Designing a minibinder against an N-acetyltransferase

This site on an N-acetyltransferase poses a mixed chemical problem. Aromatic side chains offer greasy surface to cover, but nearby arginines and glutamates need polar partners or access to water. A 65-residue minibinder has to accommodate both.

Target sequence: MMGDRDAVVVRQIVELPDQLDQLLLEAEAEGFEMISVLQDEWRSGANRFERPGEILALATIDGEVAGIGGTTQDFMDSGWLRMRRFYVRPAYRRLGVGRQIALFVLEHAKAFDRPIVLYTAGPEAEAFWPTIGFIPIERDNTTHIFRGKQ

Starting binder: MIDIDKLTPRELKRFVRELNTPELIYLYTKIVEITSPGGTPPIKMTKADRSYLVREIKKLLEERK

Predicted structure:
């Protein structure tokens, strides 16, 4: 059974899984609304991560949902992309889940050669995003940007 | 200009309808659009207050289109 706990599997999802309910319950308990809004916008058709540069990814460990995250078109500037809807279940934190999701999603998004932005808060998150190439920026509703090369 | 970062949840609920469009988008971003794989919510508030504010902000933004 070597590697069962260490095997973070990240994959694109094109339909919301039943396991989203676990993420929803835990995110709401911690005071986050992004998963509830993800579900609402998917069901209404407002956002299904299907435009160029968009992707939604799910992380599992031993078949258990561990986290979610994605990119969409930026709501501030449609020529840009935005990292959105990231949440890692408390039980699966500090196992690299968030990093694996972010790298997976960023690899997809950066191929579209558009600025990729995000809004984050708190010392842990503010320390994390720079480790994968994001830098601070002064822009409305934005804290960090990735401007990778071709 | 209202300094949203200095308002309590009670004050936010009181003044939400008086916020201009940029202020509404800023507040919505702090509540809904945070990207935080393990971060902390930027505004401490109850689920009821959060739900109320999200609903009112979406309504106001839609009405002002």
């Amino acid at each position: 059974m070597m590697g069962d706990r260490d095997a973070v599997v990240v994959r694109q999802i094109v339909e919301l899984p039943d396991q989203l309910d676990q993420l929803l319950l835990e995110a709401e308990a911690e005071g986050f609304e992004m998963i509830s809004v993800l579900q609402d916008e998917w069901r209404s058709g407002a956002n299904r991560f299907e435009r160029p540069g968009e992707i939604l990814a799910l992380a599992t460990i031993d078949g258990e949902v561990a986290g979610i995250g994605g990119t969409t078109q930026d709501f501030m500037d449609s020529g840009w992309l935005r990292m959105r809807r990231f949440y890692v279940r408390p039980a699966y934190r500090r196992l690299g889940v968030g990093r694996q999701i972010a790298l997976f999603v960023l690899e997809h998004a950066k191929a579209f050669d558009r600025p990729i932005v995000l809004y984050t808060a708190g010392p842990e998150a503010e320390a994390f995003w720079p480790t994968i190439g994001f830098i601070p920026i002064e822009r409305d509703n934005t804290t960090h940007i990735f401007r990778g090369k071709q | 200009m209202i300094d949203i970062d200095k308002l309590t949840p009670r004050e936010l609920k009181r003044f939400v309808r008086e916020l201009n469009t940029p202020e509404l988008i800023y507040l919505y971003t702090k509540i809904v659009e945070i990207t935080s794989p393990g971060g902390t919510p930027p505004i401490k508030m109850t689920k009821a207050d959060r739900s109320y504010l999200v609903r009112e902000i979406k309504k106001l933004l839609e009405e002002r289109k």

Every structure and binding outcome here is computed, with nothing measured at the bench. Each candidate is made from the best design so far and compared with it.

1. The first candidate swaps binder Ile31 to Glu, in the second helix, where the isoleucine packs against target Glu33. It ranks far lower and has no reliable pose. Placing one carboxylate beside another probably creates repulsion, so the starting design stays.

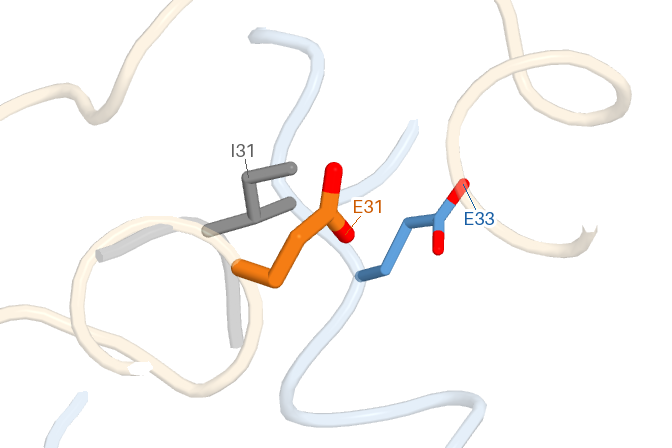
Binder Ile31 to Glu beside target Glu33, with the old side chain gray, the new one orange and target residues blue. Here and below, any dashes link polar atoms that lie close in one sampled model; the discussion ignores those that don't recur across predictions.

2. Two binder loop residues change together, Ser36 to Glu and Pro37 to Val. The serine only grazes target Phe86, Thr120, Ala121 and Ala125, while the proline rests on target Phe128 and Trp129. Predicted binding is essentially unchanged, and neither swap is kept. Glu36 meets target Phe32 and hydrogen-bonds to the Ala121 backbone, and Val37 lies against target Phe86, Gly98 and Phe128. Losses elsewhere, including a hydrogen bond from the binder's Thr35 backbone to target Trp129, may offset these gains.

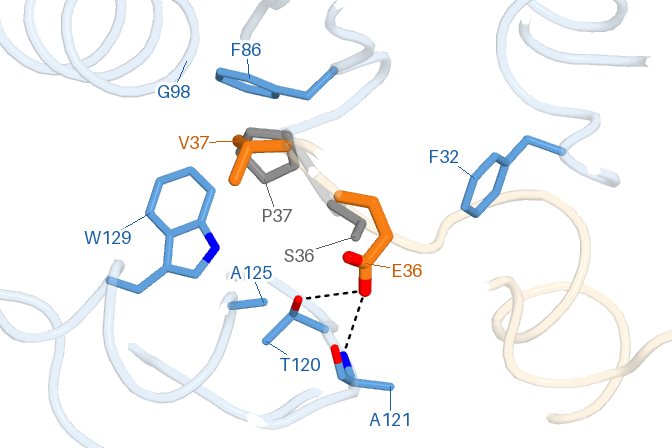
Binder Ser36 to Glu and Pro37 to Val, with target Phe32, Phe86, Ala121 and Trp129.

3. Binder Thr29, tucked against target Tyr119 and Asn141 from the second helix, goes to Phe. The result is a much poorer predicted binder, which the model cannot place with confidence. The ring may be too large for the threonine's space.

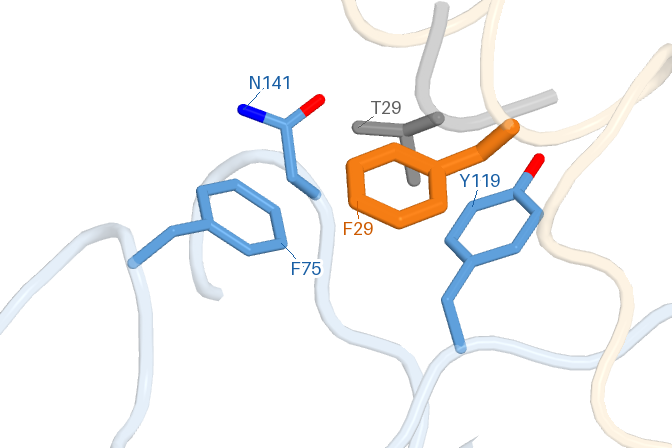
Binder Thr29 to Phe, with target Phe75, Tyr119 and Asn141.

4. This candidate combines binder Glu33 to Asp with Ser51 to Thr. The glutamate lies on target Phe75 and forms salt bridges with target Arg84 and Arg85, while the serine, in the third helix, brushes target Glu33. The predicted effect is negative, and the pose becomes uncertain. Aspartate keeps the charge but is one carbon shorter, so it may struggle to reach both arginines, though the second swap could also be responsible.

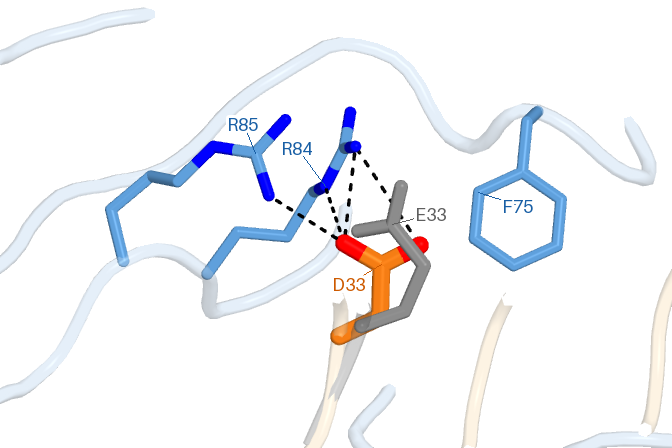
Binder Glu33 to Asp, with target Phe75, Arg84 and Arg85.

5. Next comes binder Glu33 to Trp alone, replacing the partner of target Phe75 and the two arginines. By the model, this design is far less likely to bind. No dependable pose emerges, plausibly because a bulky, neutral indole cannot replace the salt bridges.

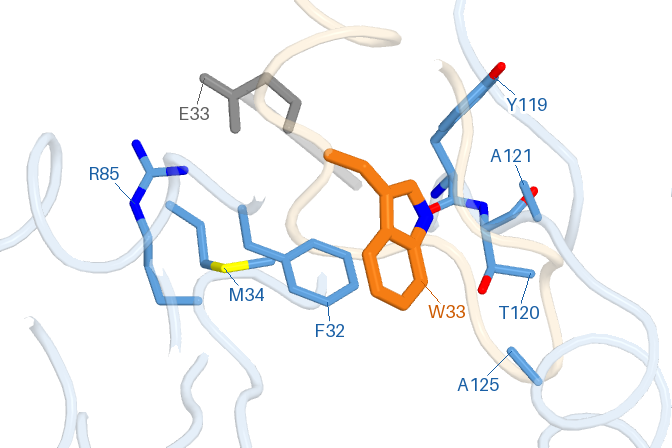
Binder Glu33 to Trp, laid onto the earlier design's pose, with target Phe32, Met34, Arg85 and Tyr119.

6. Binder Glu33 to Tyr puts a phenol at the same contact with target Phe75, Arg84 and Arg85. Predicted binding is sharply reduced, with no settled placement. Aromatic rings can stack against arginine, but that seems a poor substitute for a negative charge here.

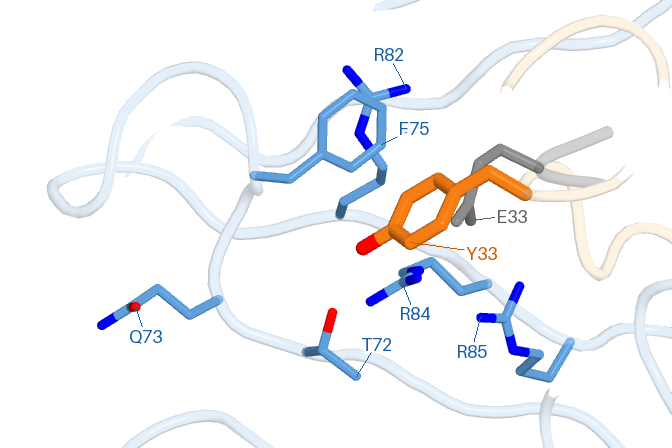
Binder Glu33 to Tyr, laid onto the earlier design's pose, with target Phe75, Arg82, Arg84 and Arg85.

7. Binder Thr29 to Phe is now paired with Pro41 to Asn. The threonine contacts target Tyr119 and Asn141, and the loop proline sits on target Gly31 and Phe32. The pair ranks far lower and yields no trustworthy structure of the complex. Phe29 alone already does that, so little can be concluded about Asn41.

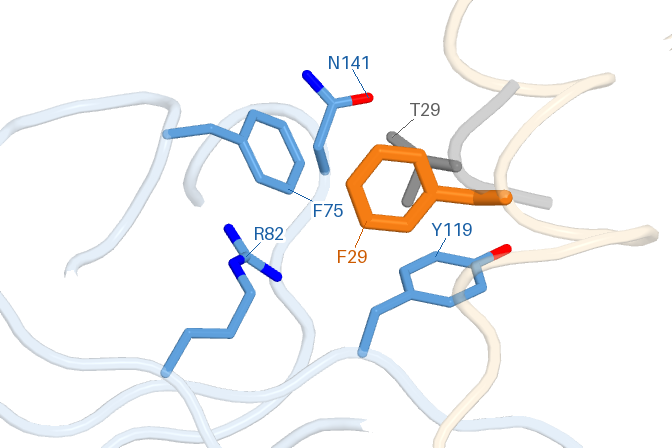
Binder Thr29 to Phe in the double swap, with target Phe75, Arg82, Tyr119 and Asn141.

8. The swap here is binder Ser36 to Pro, at the loop position that skims target Phe86, Thr120, Ala121 and Ala125. Predicted binding is improved, making this the best design so far. Pro36 packs against target Phe32 and Met34, and binder Pro37 picks up target Ala125, although binder Arg50 loses some packing on target Glu33. The proline likely supplies nonpolar surface while stiffening the loop.

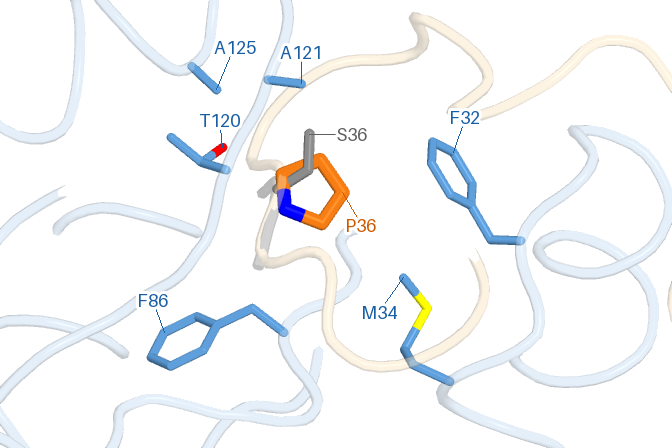
Binder Ser36 to Pro, with target Phe32, Met34, Phe86 and Ala121.

9. With Pro36 in place, binder Arg50 goes to Tyr. From the third helix, the arginine hydrogen-bonds to the backbone of target Glu28, lies against Gly31 and forms a salt bridge with the target's Glu33. The predicted effect is strongly negative, and no convincing pose remains. Tyrosine probably lacks the charge and flexible reach that suit this acidic patch.

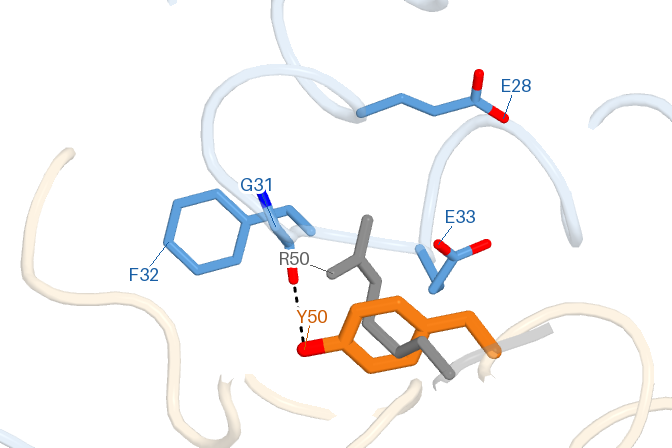
Binder Arg50 to Tyr, with target Glu28, Gly31, Phe32 and Glu33.

10. Binder Glu33 to Gln comes with Ser51 to Tyr. The first residue engages target Phe75, Arg84 and Arg85, and the second has only a glancing contact with the target's Glu33. This candidate is a far poorer predicted binder, without a reliable pose. Glutamine keeps roughly the shape of glutamate but drops its charge, which fits a need for the salt bridges. The added bulk of Tyr51 could also contribute.

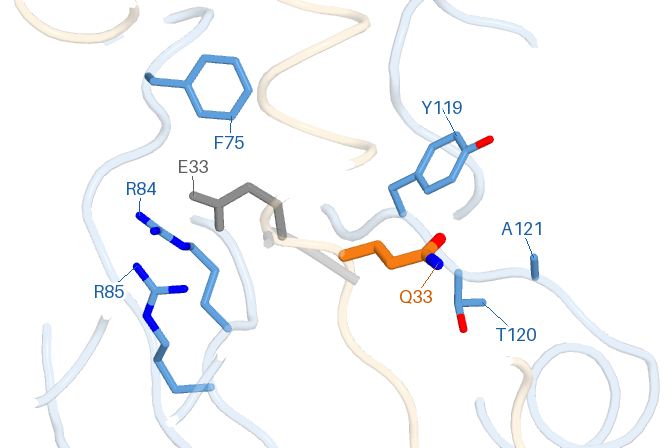
Binder Glu33 to Gln, with target Phe75, Arg84, Arg85 and Tyr119.

11. Binder Val32 to Gln alters a helix residue that packs on target Glu33 and Val37 and hydrogen-bonds through its backbone to target Arg85. The design ranks much lower, and the model finds no clear way to dock it. A longer, polar side chain may fit badly where valine makes a compact nonpolar contact.

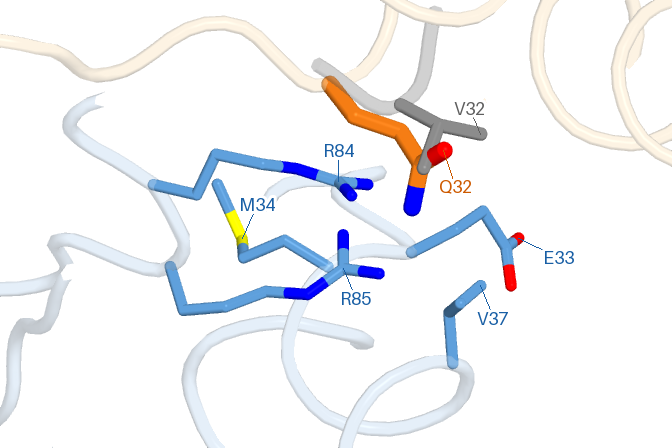
Binder Val32 to Gln, with target Glu33, Met34, Val37 and Arg85.

12. Binder Lys30, which leans on target Tyr119, changes to Arg. Predicted binding is greatly reduced and the pose is unresolved. The charge is preserved, and that lone contact does not explain so large an effect.

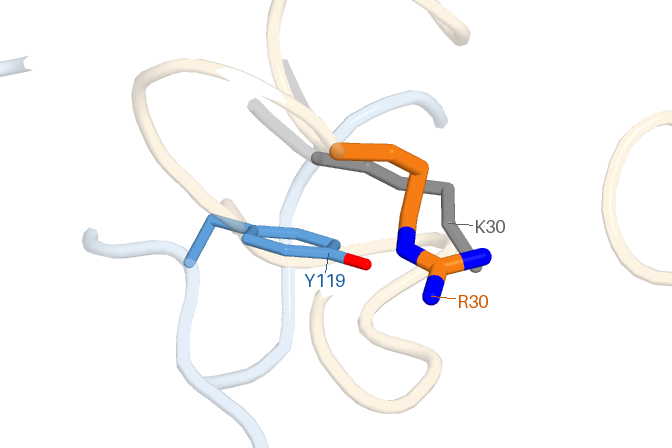
Binder Lys30 to Arg, laid onto the earlier design's pose, with target Tyr119.

13. Back in the loop, binder Pro37 goes to Ile, at a spot now touching target Ala125 and Phe128. The model finds this candidate more likely to bind, and it becomes the best design so far. Ile37 packs on target Phe128 and Trp129, while a salt bridge between binder Lys58 and target Glu41 drops out. The larger, branched side chain probably covers the aromatic patch better.

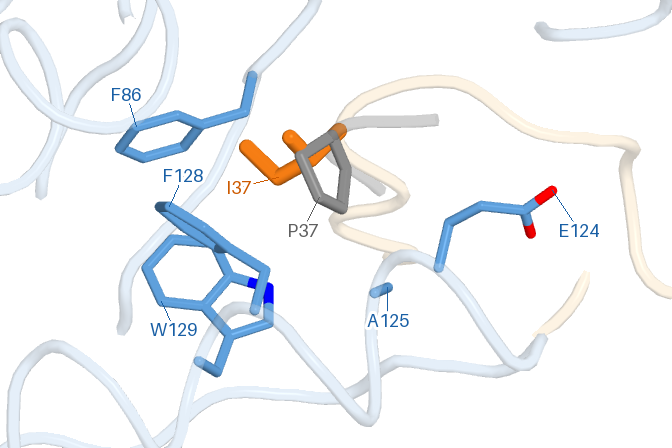
Binder Pro37 to Ile, with target Phe86, Ala125, Phe128 and Trp129.

14. On that background, binder Ile34 to Pro is combined with Thr40 to Ser. Both are loop residues, with the isoleucine against target Phe32 and Tyr119 and the threonine just grazing Phe32. The candidate ranks higher, and both swaps are carried forward. Pro34 keeps only the Tyr119 contact, and Ser40 still grazes Phe32.

    Nearby, binder Thr35 gains a hydrogen bond to target Thr120, binder Glu33 reaches target Tyr119, and binder Ile31 packs on target Glu33 again. In exchange, binder Lys30 leaves target Tyr119, Ile37 leaves target Trp129, and Val32 loses its hydrogen bond to target Arg85. The loop may be settling into a better shape, but neither swap can be credited alone.

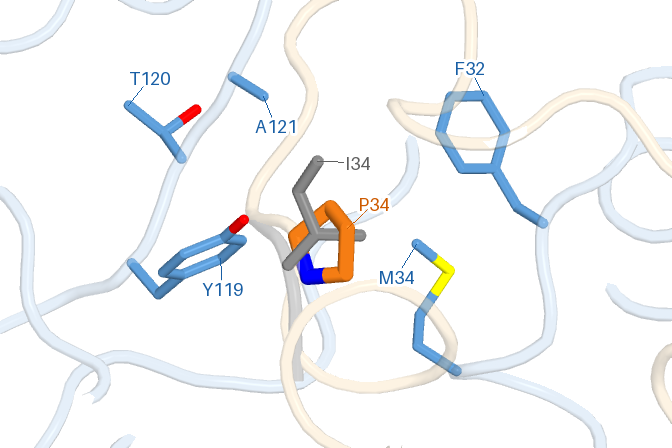
Binder Ile34 to Pro, with target Phe32, Met34, Tyr119 and Thr120.

15. This candidate changes binder Ile4 to Val and Ile25 to Leu. Ile4 has no steady contact with the target, and Ile25, in the second helix, lightly touches target Phe75, Met76 and Asn141. It ranks about level, so neither swap is adopted. Val4 still makes no steady contact, and Leu25 skims Phe75 and Asn141. Binder Thr29 and Val32 gain hydrogen bonds to target Asn141 and Arg85, respectively, but Val32 loses its packing on target Glu33, perhaps an even trade.

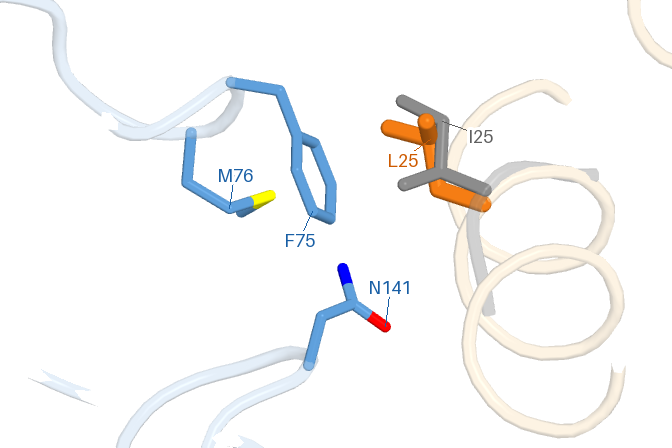
Binder Ile25 to Leu in the double swap, with target Phe75, Met76 and Asn141.

16. Binder Ile25 to Leu is tried alone, again at the light contact with target Phe75, Met76 and Asn141. Predicted binding is about the same, and the swap is not kept. Leu25 now packs on Phe75, while binder Val32 slips off target Glu33. This peripheral position seems to accept either side chain.

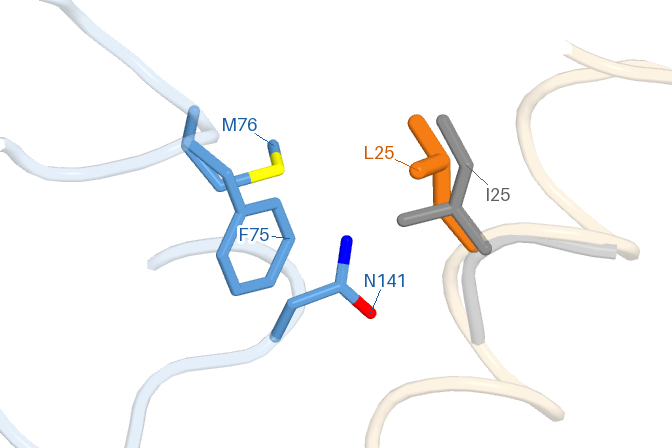
Binder Ile25 to Leu alone, with target Phe75, Met76 and Asn141.

The overall best is candidate 14, carrying Ile34 to Pro, Ser36 to Pro, Pro37 to Ile and Thr40 to Ser. It ranks far higher than the start, and its interface is modelled with confidence.

Final binder: MIDIDKLTPRELKRFVRELNTPELIYLYTKIVEPTPIGGSPPIKMTKADRSYLVREIKKLLEERK

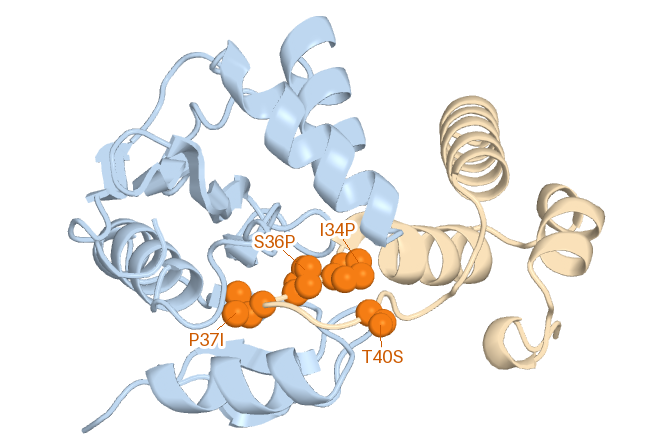
The whole final complex, with the target pale blue, the binder pale orange and the side chains that differ from the start as orange spheres.

For this target, the predictions favor matched charges on either side of a snug loop. Binder Glu33 pairs with target Arg84 and Arg85, while binder Lys47 and Arg50 face target Glu28 and Glu33. Binder Lys58 also pairs with target Glu41 in the final model. In the second helix, the model prefers the modest Thr29, the original Lys30 and the nonpolar Ile31 and Val32.

In the loop, the predictions favor Pro36 against target Phe32 and Met34, Ile37 against target Phe128, and Pro34 together with Ser40. Binder Thr35 hydrogen-bonds to target Tyr119, Thr120 and Trp129 and looks central, though it is never swapped. The changes to avoid, by the model, are aromatic rings at binder positions 29, 33 and 50, arginine at 30, an acid at 31 and glutamine at 32. Shortening or neutralizing binder Glu33 also looks unfavorable, although the Asp and Gln versions each come with a second swap.